Scientist: The binder covers a face of strands and neighbouring loops on a minor capsid protein from Thermoactinomycetaceae.
The target sequence is MRILDLINWIKGRVPYDFYPNEFQRDSPDASAYIRIYPGEGVDSDTGKRIPHFQVLVRGDVEAYPETEEKSNEIFNAITNQRDIWIGNEYVVQIKAQGSAPFYIGLDENRRPVYSMNFRAIIKPNLKGEK
The starting nanobody is EVQLQASGGGLVQAGGSLRLSCAASRSISSLLMMGWYRQAPGKQRELVASIYSNGNINYPDSVKGRFAISRDNAENTVYLQMNSLKPEDTAVYYCNTITFGLRSFWGQGTQVTVSS

Folding the sequences together gives this model.
Amino acid sequence: MRILDLINWIKGRVPYDFYPNEFQRDSPDASAYIRIYPGEGVDSDTGKRIPHFQVLVRGDVEAYPETEEKSNEIFNAITNQRDIWIGNEYVVQIKAQGSAPFYIGLDENRRPVYSMNFRAIIKPNLKGEK
Amino acid sequence: EVQLQASGGGLVQAGGSLRLSCAASRSISSLLMMGWYRQAPGKQRELVASIYSNGNINYPDSVKGRFAISRDNAENTVYLQMNSLKPEDTAVYYCNTITFGLRSFWGQGTQVTVSS
């Protein structure tokens, strides 16, 4: 799964600024990043690729309720999605680890931060022919 | 930059216990999150336990009640107590931190092998 394809899919569901892997110096306070965890490509039991990814959501300085609300909106847009295309890959399902975004505290500039983790179950060699 | 040193892995029988240690190169009170992840052969890396600067702790259901994360600020070390170990807990275990600058750093892995 390509990080920019994942970002584009999420942006199509929820309005926010999403960045690959880390925040940039010029990223807005209220923004998120997405990273795909390192690991094996193909699950040895099923023959499917099951990448795990994190969405880390940051809010404006001390904007606790606004950041919580946005984090829940992002979580609900991603969790339990089925039979979708992310780039050229057919995703059977996206499953969350846990039932809600997890508040992880304030950053160095007192911006609230939430974390959420997912796994995407991808069907191997699927071709959406064009 | 934060350097993390994971240790305490080994071979243990099912039902046994191990304690993993992650030593940080700077004060762990200055880190937003310390966490443990694992990667089994042929699987993706997954979260096992995390502890945050506000004292909150998160476990996935697969280890809840069996694993306990704790920290010792004086030793700059985070621990993972693993009890009631199962063969499916066999993996390389990695520690990870997120700084207050929201940068992420990984330690080297330590192998845990649970025999039946």

Colleague: We number each chain sequentially, without an antibody scheme. All structures and binding effects here are computed, not measured.

Scientist: What happens with p.Ile57Asp in the binder's CDR2, plus p.Leu102His and p.Ser104Thr in CDR3?

Colleague: The calculation strongly disfavors this variant, finding no reliable pose. Originally, Ile57 grazes target Phe102, Leu102 lies against target Phe23, Asp107 and Val113, and Ser104 hydrogen-bonds to target Arg35. Polar histidine may suit that largely greasy patch poorly, but the changes cannot be separated.

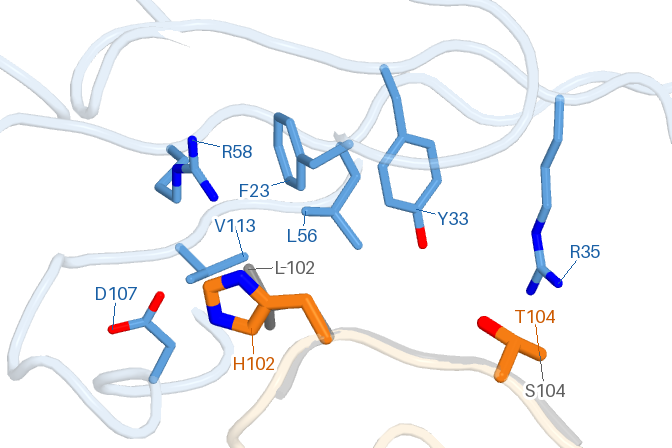
Changes p.Leu102His and p.Ser104Thr on the earlier pose near target Phe23, Arg35 and Val113, with old side chains gray, new ones orange and target residues blue. These views use one predicted model apiece and draw its polar contacts as dashes; the text goes by what most predictions agree on, which may be fewer bonds.

Scientist: And p.Ser104Asp alone?

Colleague: It is expected to hurt badly. Aspartate looks like a natural partner for target Arg35, yet no credible complex emerges. Perhaps the site needs serine's small, neutral hydroxyl.

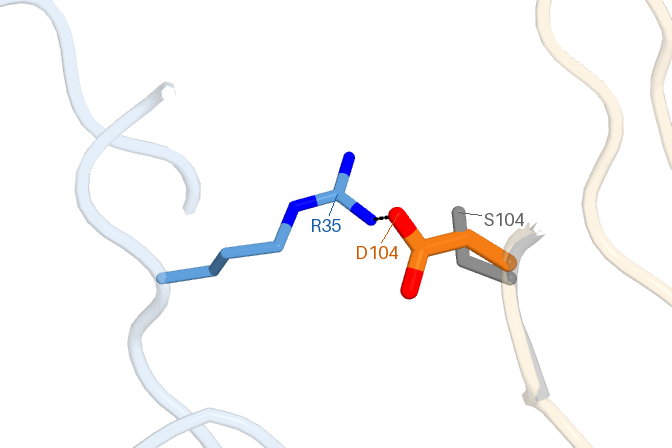
Change p.Ser104Asp beside target Arg35.

Scientist: What about p.Asn56Val and p.Asn58Met in CDR2, with p.Phe100Asn in CDR3?

Colleague: The modelled interface improves, making this the current lead. Both old asparagines touch target Phe102; Val56 only brushes it, while Met58 meets target Gln97. Asn100 loses phenylalanine's packing on target Asp107 and Glu108 but keeps the backbone hydrogen bond to Glu108. Binder Gln44, Ser53 and Asn54 gain hydrogen bonds to the backbone of target Gly39, Ile104 and Tyr103, respectively. No single change can take the credit.

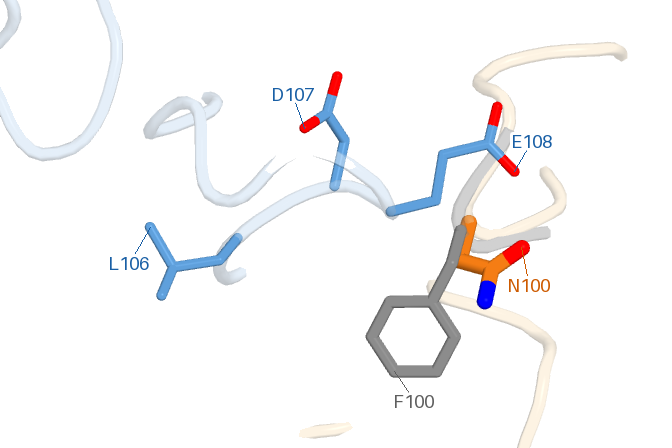
Change p.Phe100Asn near target Leu106, Asp107 and Glu108.

Scientist: Suppose that lead takes p.Ile98Leu, p.Gly101Asn and p.Leu102Ile, all in CDR3.

Colleague: A much weaker binder is expected, with no dependable placement. In the lead, Ile98 rests on target Arg35 and Leu56, Gly101 skims target Glu108, and Leu102 nestles among target Phe23, Leu56, Arg58, Asp107 and Val113. Swapping leucine and isoleucine preserves greasiness but moves a branch, so shape may matter.

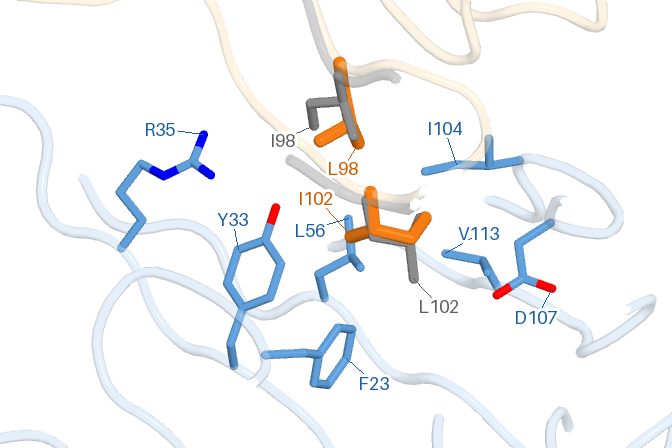
Changes p.Leu102Ile and p.Ile98Leu near target Phe23, Arg35, Leu56 and Val113.

Scientist: How does p.Leu102Tyr fare?

Colleague: It is heavily disfavored by the calculation, and the pose becomes uncertain. Leucine's niche between target Phe23, Leu56 and Val113 probably cannot take a long, rigid ring.

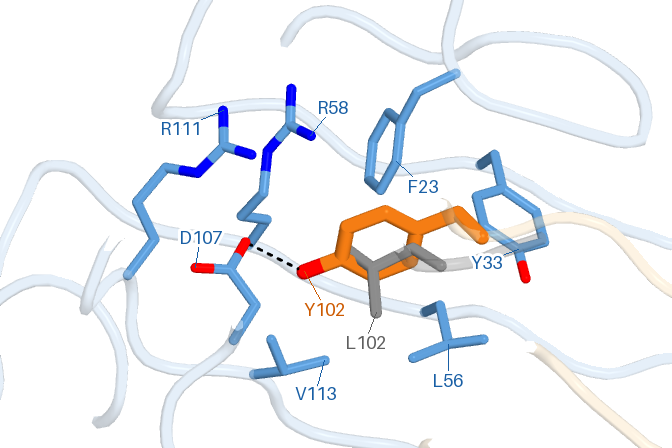
Change p.Leu102Tyr near target Phe23, Leu56, Arg58 and Val113.

Scientist: And p.Ile98Glu, p.Asn100Tyr and p.Ser104Asp together?

Colleague: The modelled interface deteriorates sharply, leaving no trustworthy pose. These changes put charge beside target Leu56, add bulk where the binder bonds to target Glu108, and remove serine's hydroxyl from target Arg35. Asp104 is already damaging alone, so we learn little about the others.

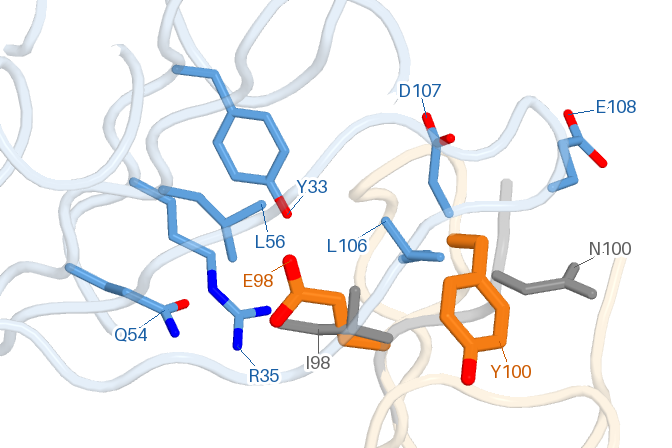
Changes p.Ile98Glu and p.Asn100Tyr on the earlier pose near target Arg35, Leu56 and Glu108.

Scientist: What of p.Tyr52Trp in CDR2, with p.Gly101Thr and p.Arg103Lys in CDR3?

Colleague: That combination is expected to hurt greatly, and it yields no convincing complex. In the lead, Tyr52 leans on target Phe102 and Ile104, Gly101 lies near target Glu108, and Arg103 forms a salt bridge with target Glu22. Tryptophan could crowd its site, though either other change might be responsible.

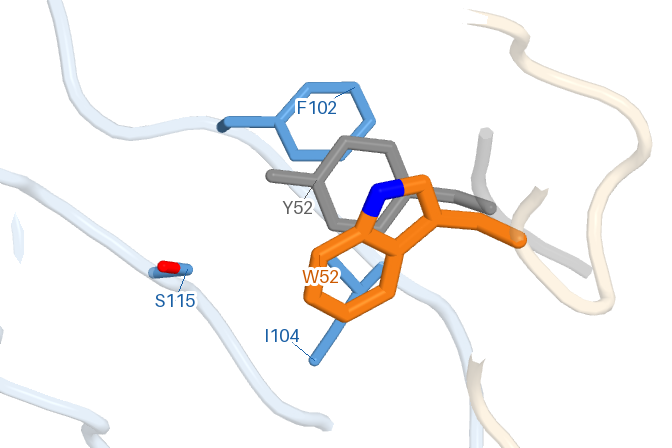
Change p.Tyr52Trp near target Phe102, Ile104 and Ser115.

Scientist: What does p.Ile98Gln do?

Colleague: The calculation disfavors it by a wide margin and cannot settle the pose. Isoleucine offers a compact hydrocarbon surface to target Arg35 and Leu56, which a flexible, polar amide presumably cannot replace.

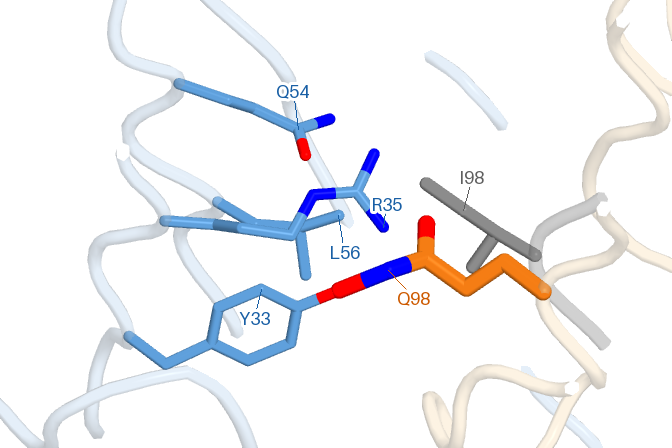
Change p.Ile98Gln near target Arg35 and Leu56.

Scientist: And p.Gly101Asn by itself?

Colleague: Predicted binding is essentially unchanged, so the lead keeps glycine. Asparagine makes fuller contact with target Glu108, without evident benefit. This suggests that the earlier loss with Asn101 owes more to Leu98, Ile102 or the combination.

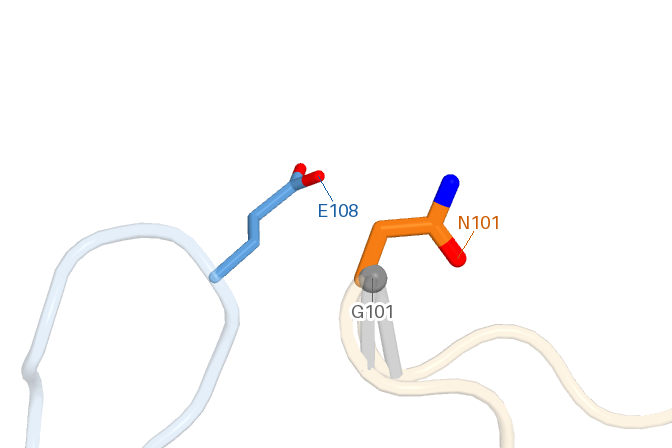
Change p.Gly101Asn beside target Glu108.

Scientist: How about p.Leu32Tyr in CDR1?

Colleague: We expect a far weaker binder, with no assured placement. Leu32 only lightly touches target Ile104, Leu106 and Asp107, but light contact need not mean spare room for a ring.

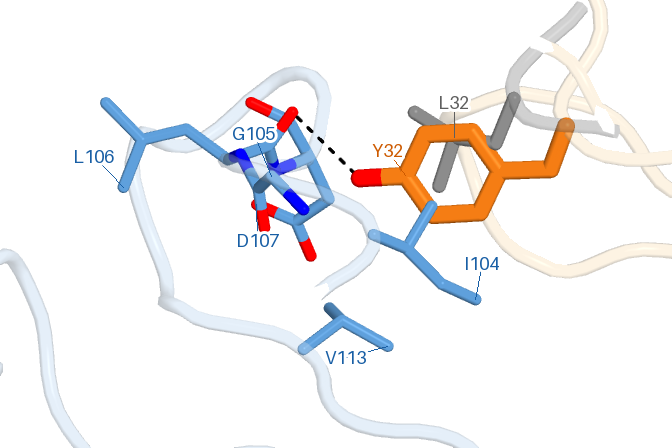
Change p.Leu32Tyr near target Ile104, Leu106 and Asp107.

Scientist: What comes of p.Tyr52Phe?

Colleague: The modelled interface deteriorates. Both rings sit against target Phe102 and Ile104, so the contacts do not explain the loss. Only a hydroxyl is removed, hinting that some polarity is useful here.

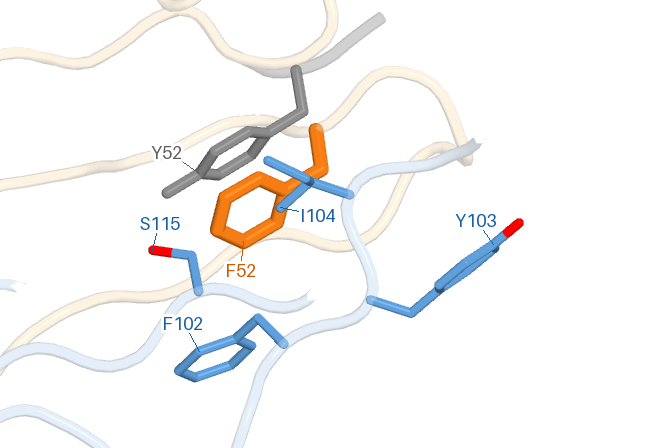
Change p.Tyr52Phe near target Phe102 and Ile104.

Scientist: And p.Tyr52Asn?

Colleague: The calculation strongly favors it, and it becomes the current lead. Asparagine keeps both packing partners and adds a hydrogen bond to the backbone of target Tyr103. Binder Met33 now meets target Phe102 and Ile104, and Leu32 settles against target Leu106, although the bonds gained earlier by Gln44, Ser53 and Asn54 disappear. A small amide may satisfy the strand's backbone while letting CDR1 approach.

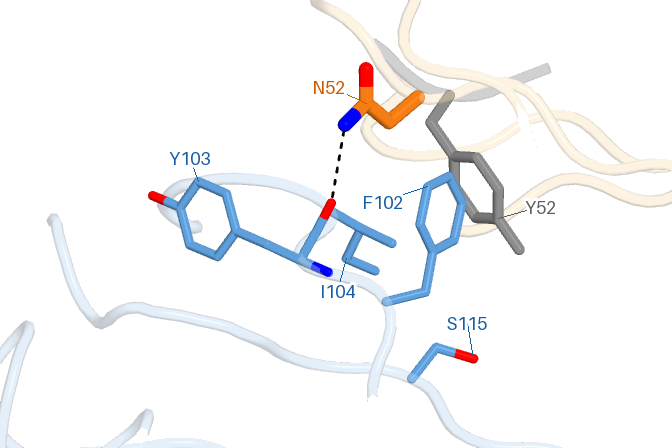
Change p.Tyr52Asn near target Phe102, Tyr103 and Ile104.

Scientist: From there, what about p.Asn96Gly, p.Ile98Val and p.Leu102Pro in CDR3?

Colleague: They are expected to hurt severely, and no firm pose remains. Glycine removes the side chain that hydrogen-bonds to target Arg35, valine shortens one now touching target Ile104, and proline constrains the backbone while replacing the leucine beside target Phe23. Any could contribute.

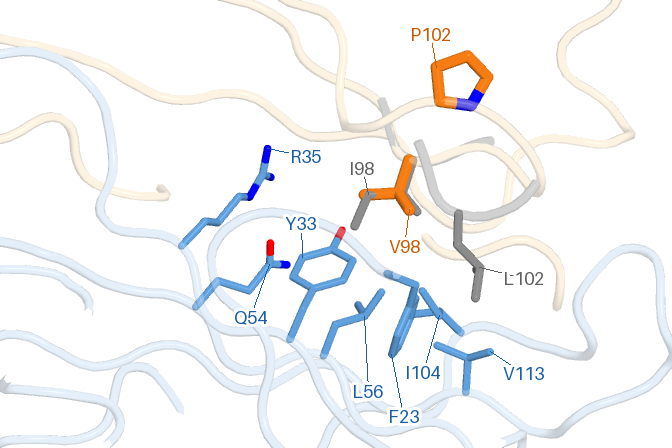
Changes p.Leu102Pro and p.Ile98Val on the earlier pose near target Phe23, Leu56 and Ile104.

Scientist: What is the effect of p.Asn52Asp?

Colleague: It is sharply disfavored by the calculation, with no reliable docking. Aspartate matches asparagine's size but lacks its donor group, so it may lose the bond to target Tyr103 while burying charge against target Phe102 and Ile104.

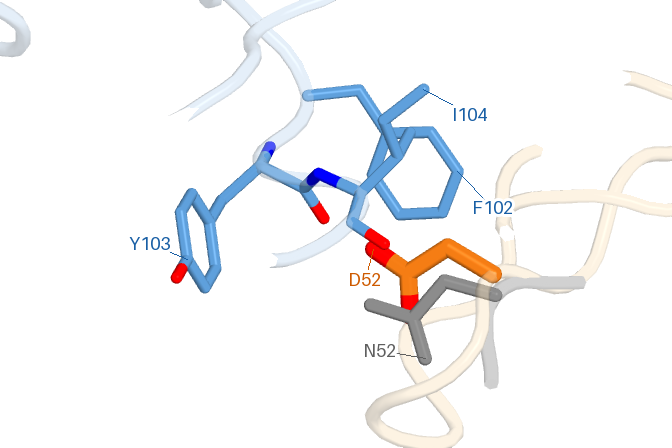
Change p.Asn52Asp on the earlier pose near target Phe102, Tyr103 and Ile104.

Scientist: And p.Leu102Ile on its own?

Colleague: This variant is expected to be a weaker binder. Isoleucine retains most of leucine's neighbours but trades target Leu56 for Tyr33, to which its backbone hydrogen-bonds. Binder Gln44 regains its bond to target Gly39, while Leu32 loses target Leu106 and binder Trp106 loses target Pro38. The shifted branch may disturb packing more widely.

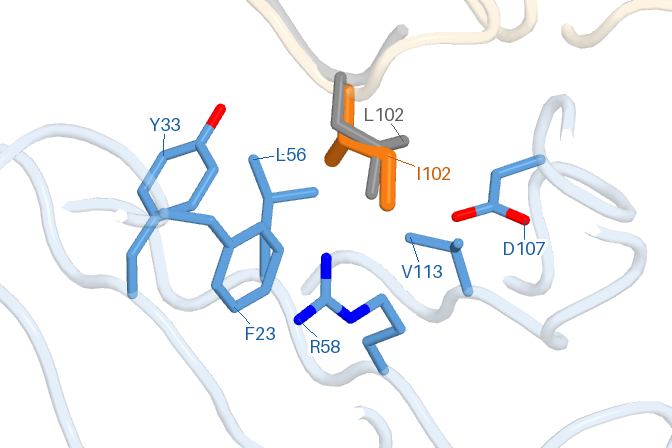
Change p.Leu102Ile near target Phe23, Tyr33, Leu56 and Val113.

Scientist: What about p.Met33Leu, p.Ser50Asp and p.Ile98Pro, one in each CDR?

Colleague: Together they are expected to hurt. Leu33 keeps target Phe102 and Ile104, and Asp50 keeps target Phe102. Pro98 leaves target Ile104 for Arg35, Gln54 and Leu56, with a backbone bond to target Tyr33. Binder Tyr37 switches its hydrogen bond from target Tyr37 to Arg35, Asn100 loses its backbone bond to target Glu108, and Leu102 leaves target Phe23. Proline may reshape CDR3, but its effect is not isolated.

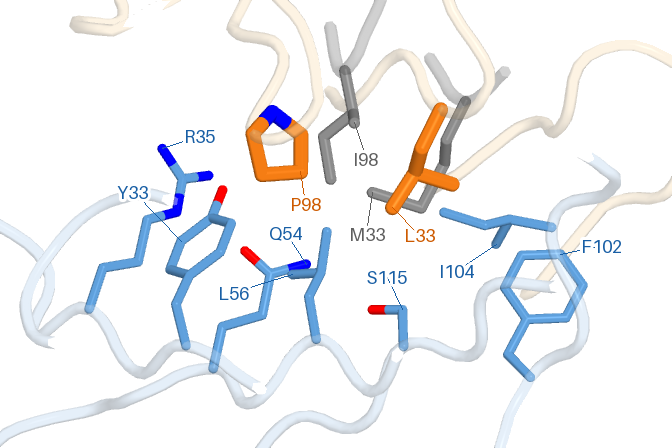
Changes p.Ile98Pro and p.Met33Leu near target Arg35, Leu56, Phe102 and Ile104.

Scientist: Which design comes out best?

Colleague: The one carrying p.Tyr52Asn, p.Asn56Val, p.Asn58Met and p.Phe100Asn. It is expected to bind much more strongly than the start, though its modelled interface is only moderately certain.
Its sequence is EVQLQASGGGLVQAGGSLRLSCAASRSISSLLMMGWYRQAPGKQRELVASINSNGVIMYPDSVKGRFAISRDNAENTVYLQMNSLKPEDTAVYYCNTITNGLRSFWGQGTQVTVSS

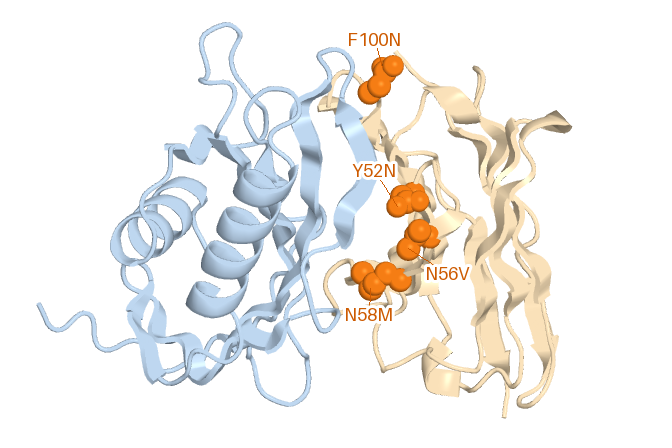
The final complex, with the target pale blue, the binder pale orange and side chains differing from the start as orange spheres.

Scientist: So what does this target want from a binder?

Colleague: The predictions favor a small, neutral amide at binder position 52, bonding to the target Tyr103 backbone. Around it, Leu32, Met33, Val56, Met58 and Ile98 give nonpolar cover to target Phe102 and Ile104. In CDR3, they favor leucine at 102 against target Phe23, Leu56 and Val113, neutral Asn96 and Ser104 bonding to target Arg35, and a backbone bond from position 100 to target Glu108. Framework Lys43, Gln44 and Arg45 meet the target loop from Pro38 to Asp43, though no variant tests them. Avoid tyrosine at binder positions 32 and 102, isoleucine at 102, glutamine at 98, phenylalanine at 52, and aspartate at 52 or 104.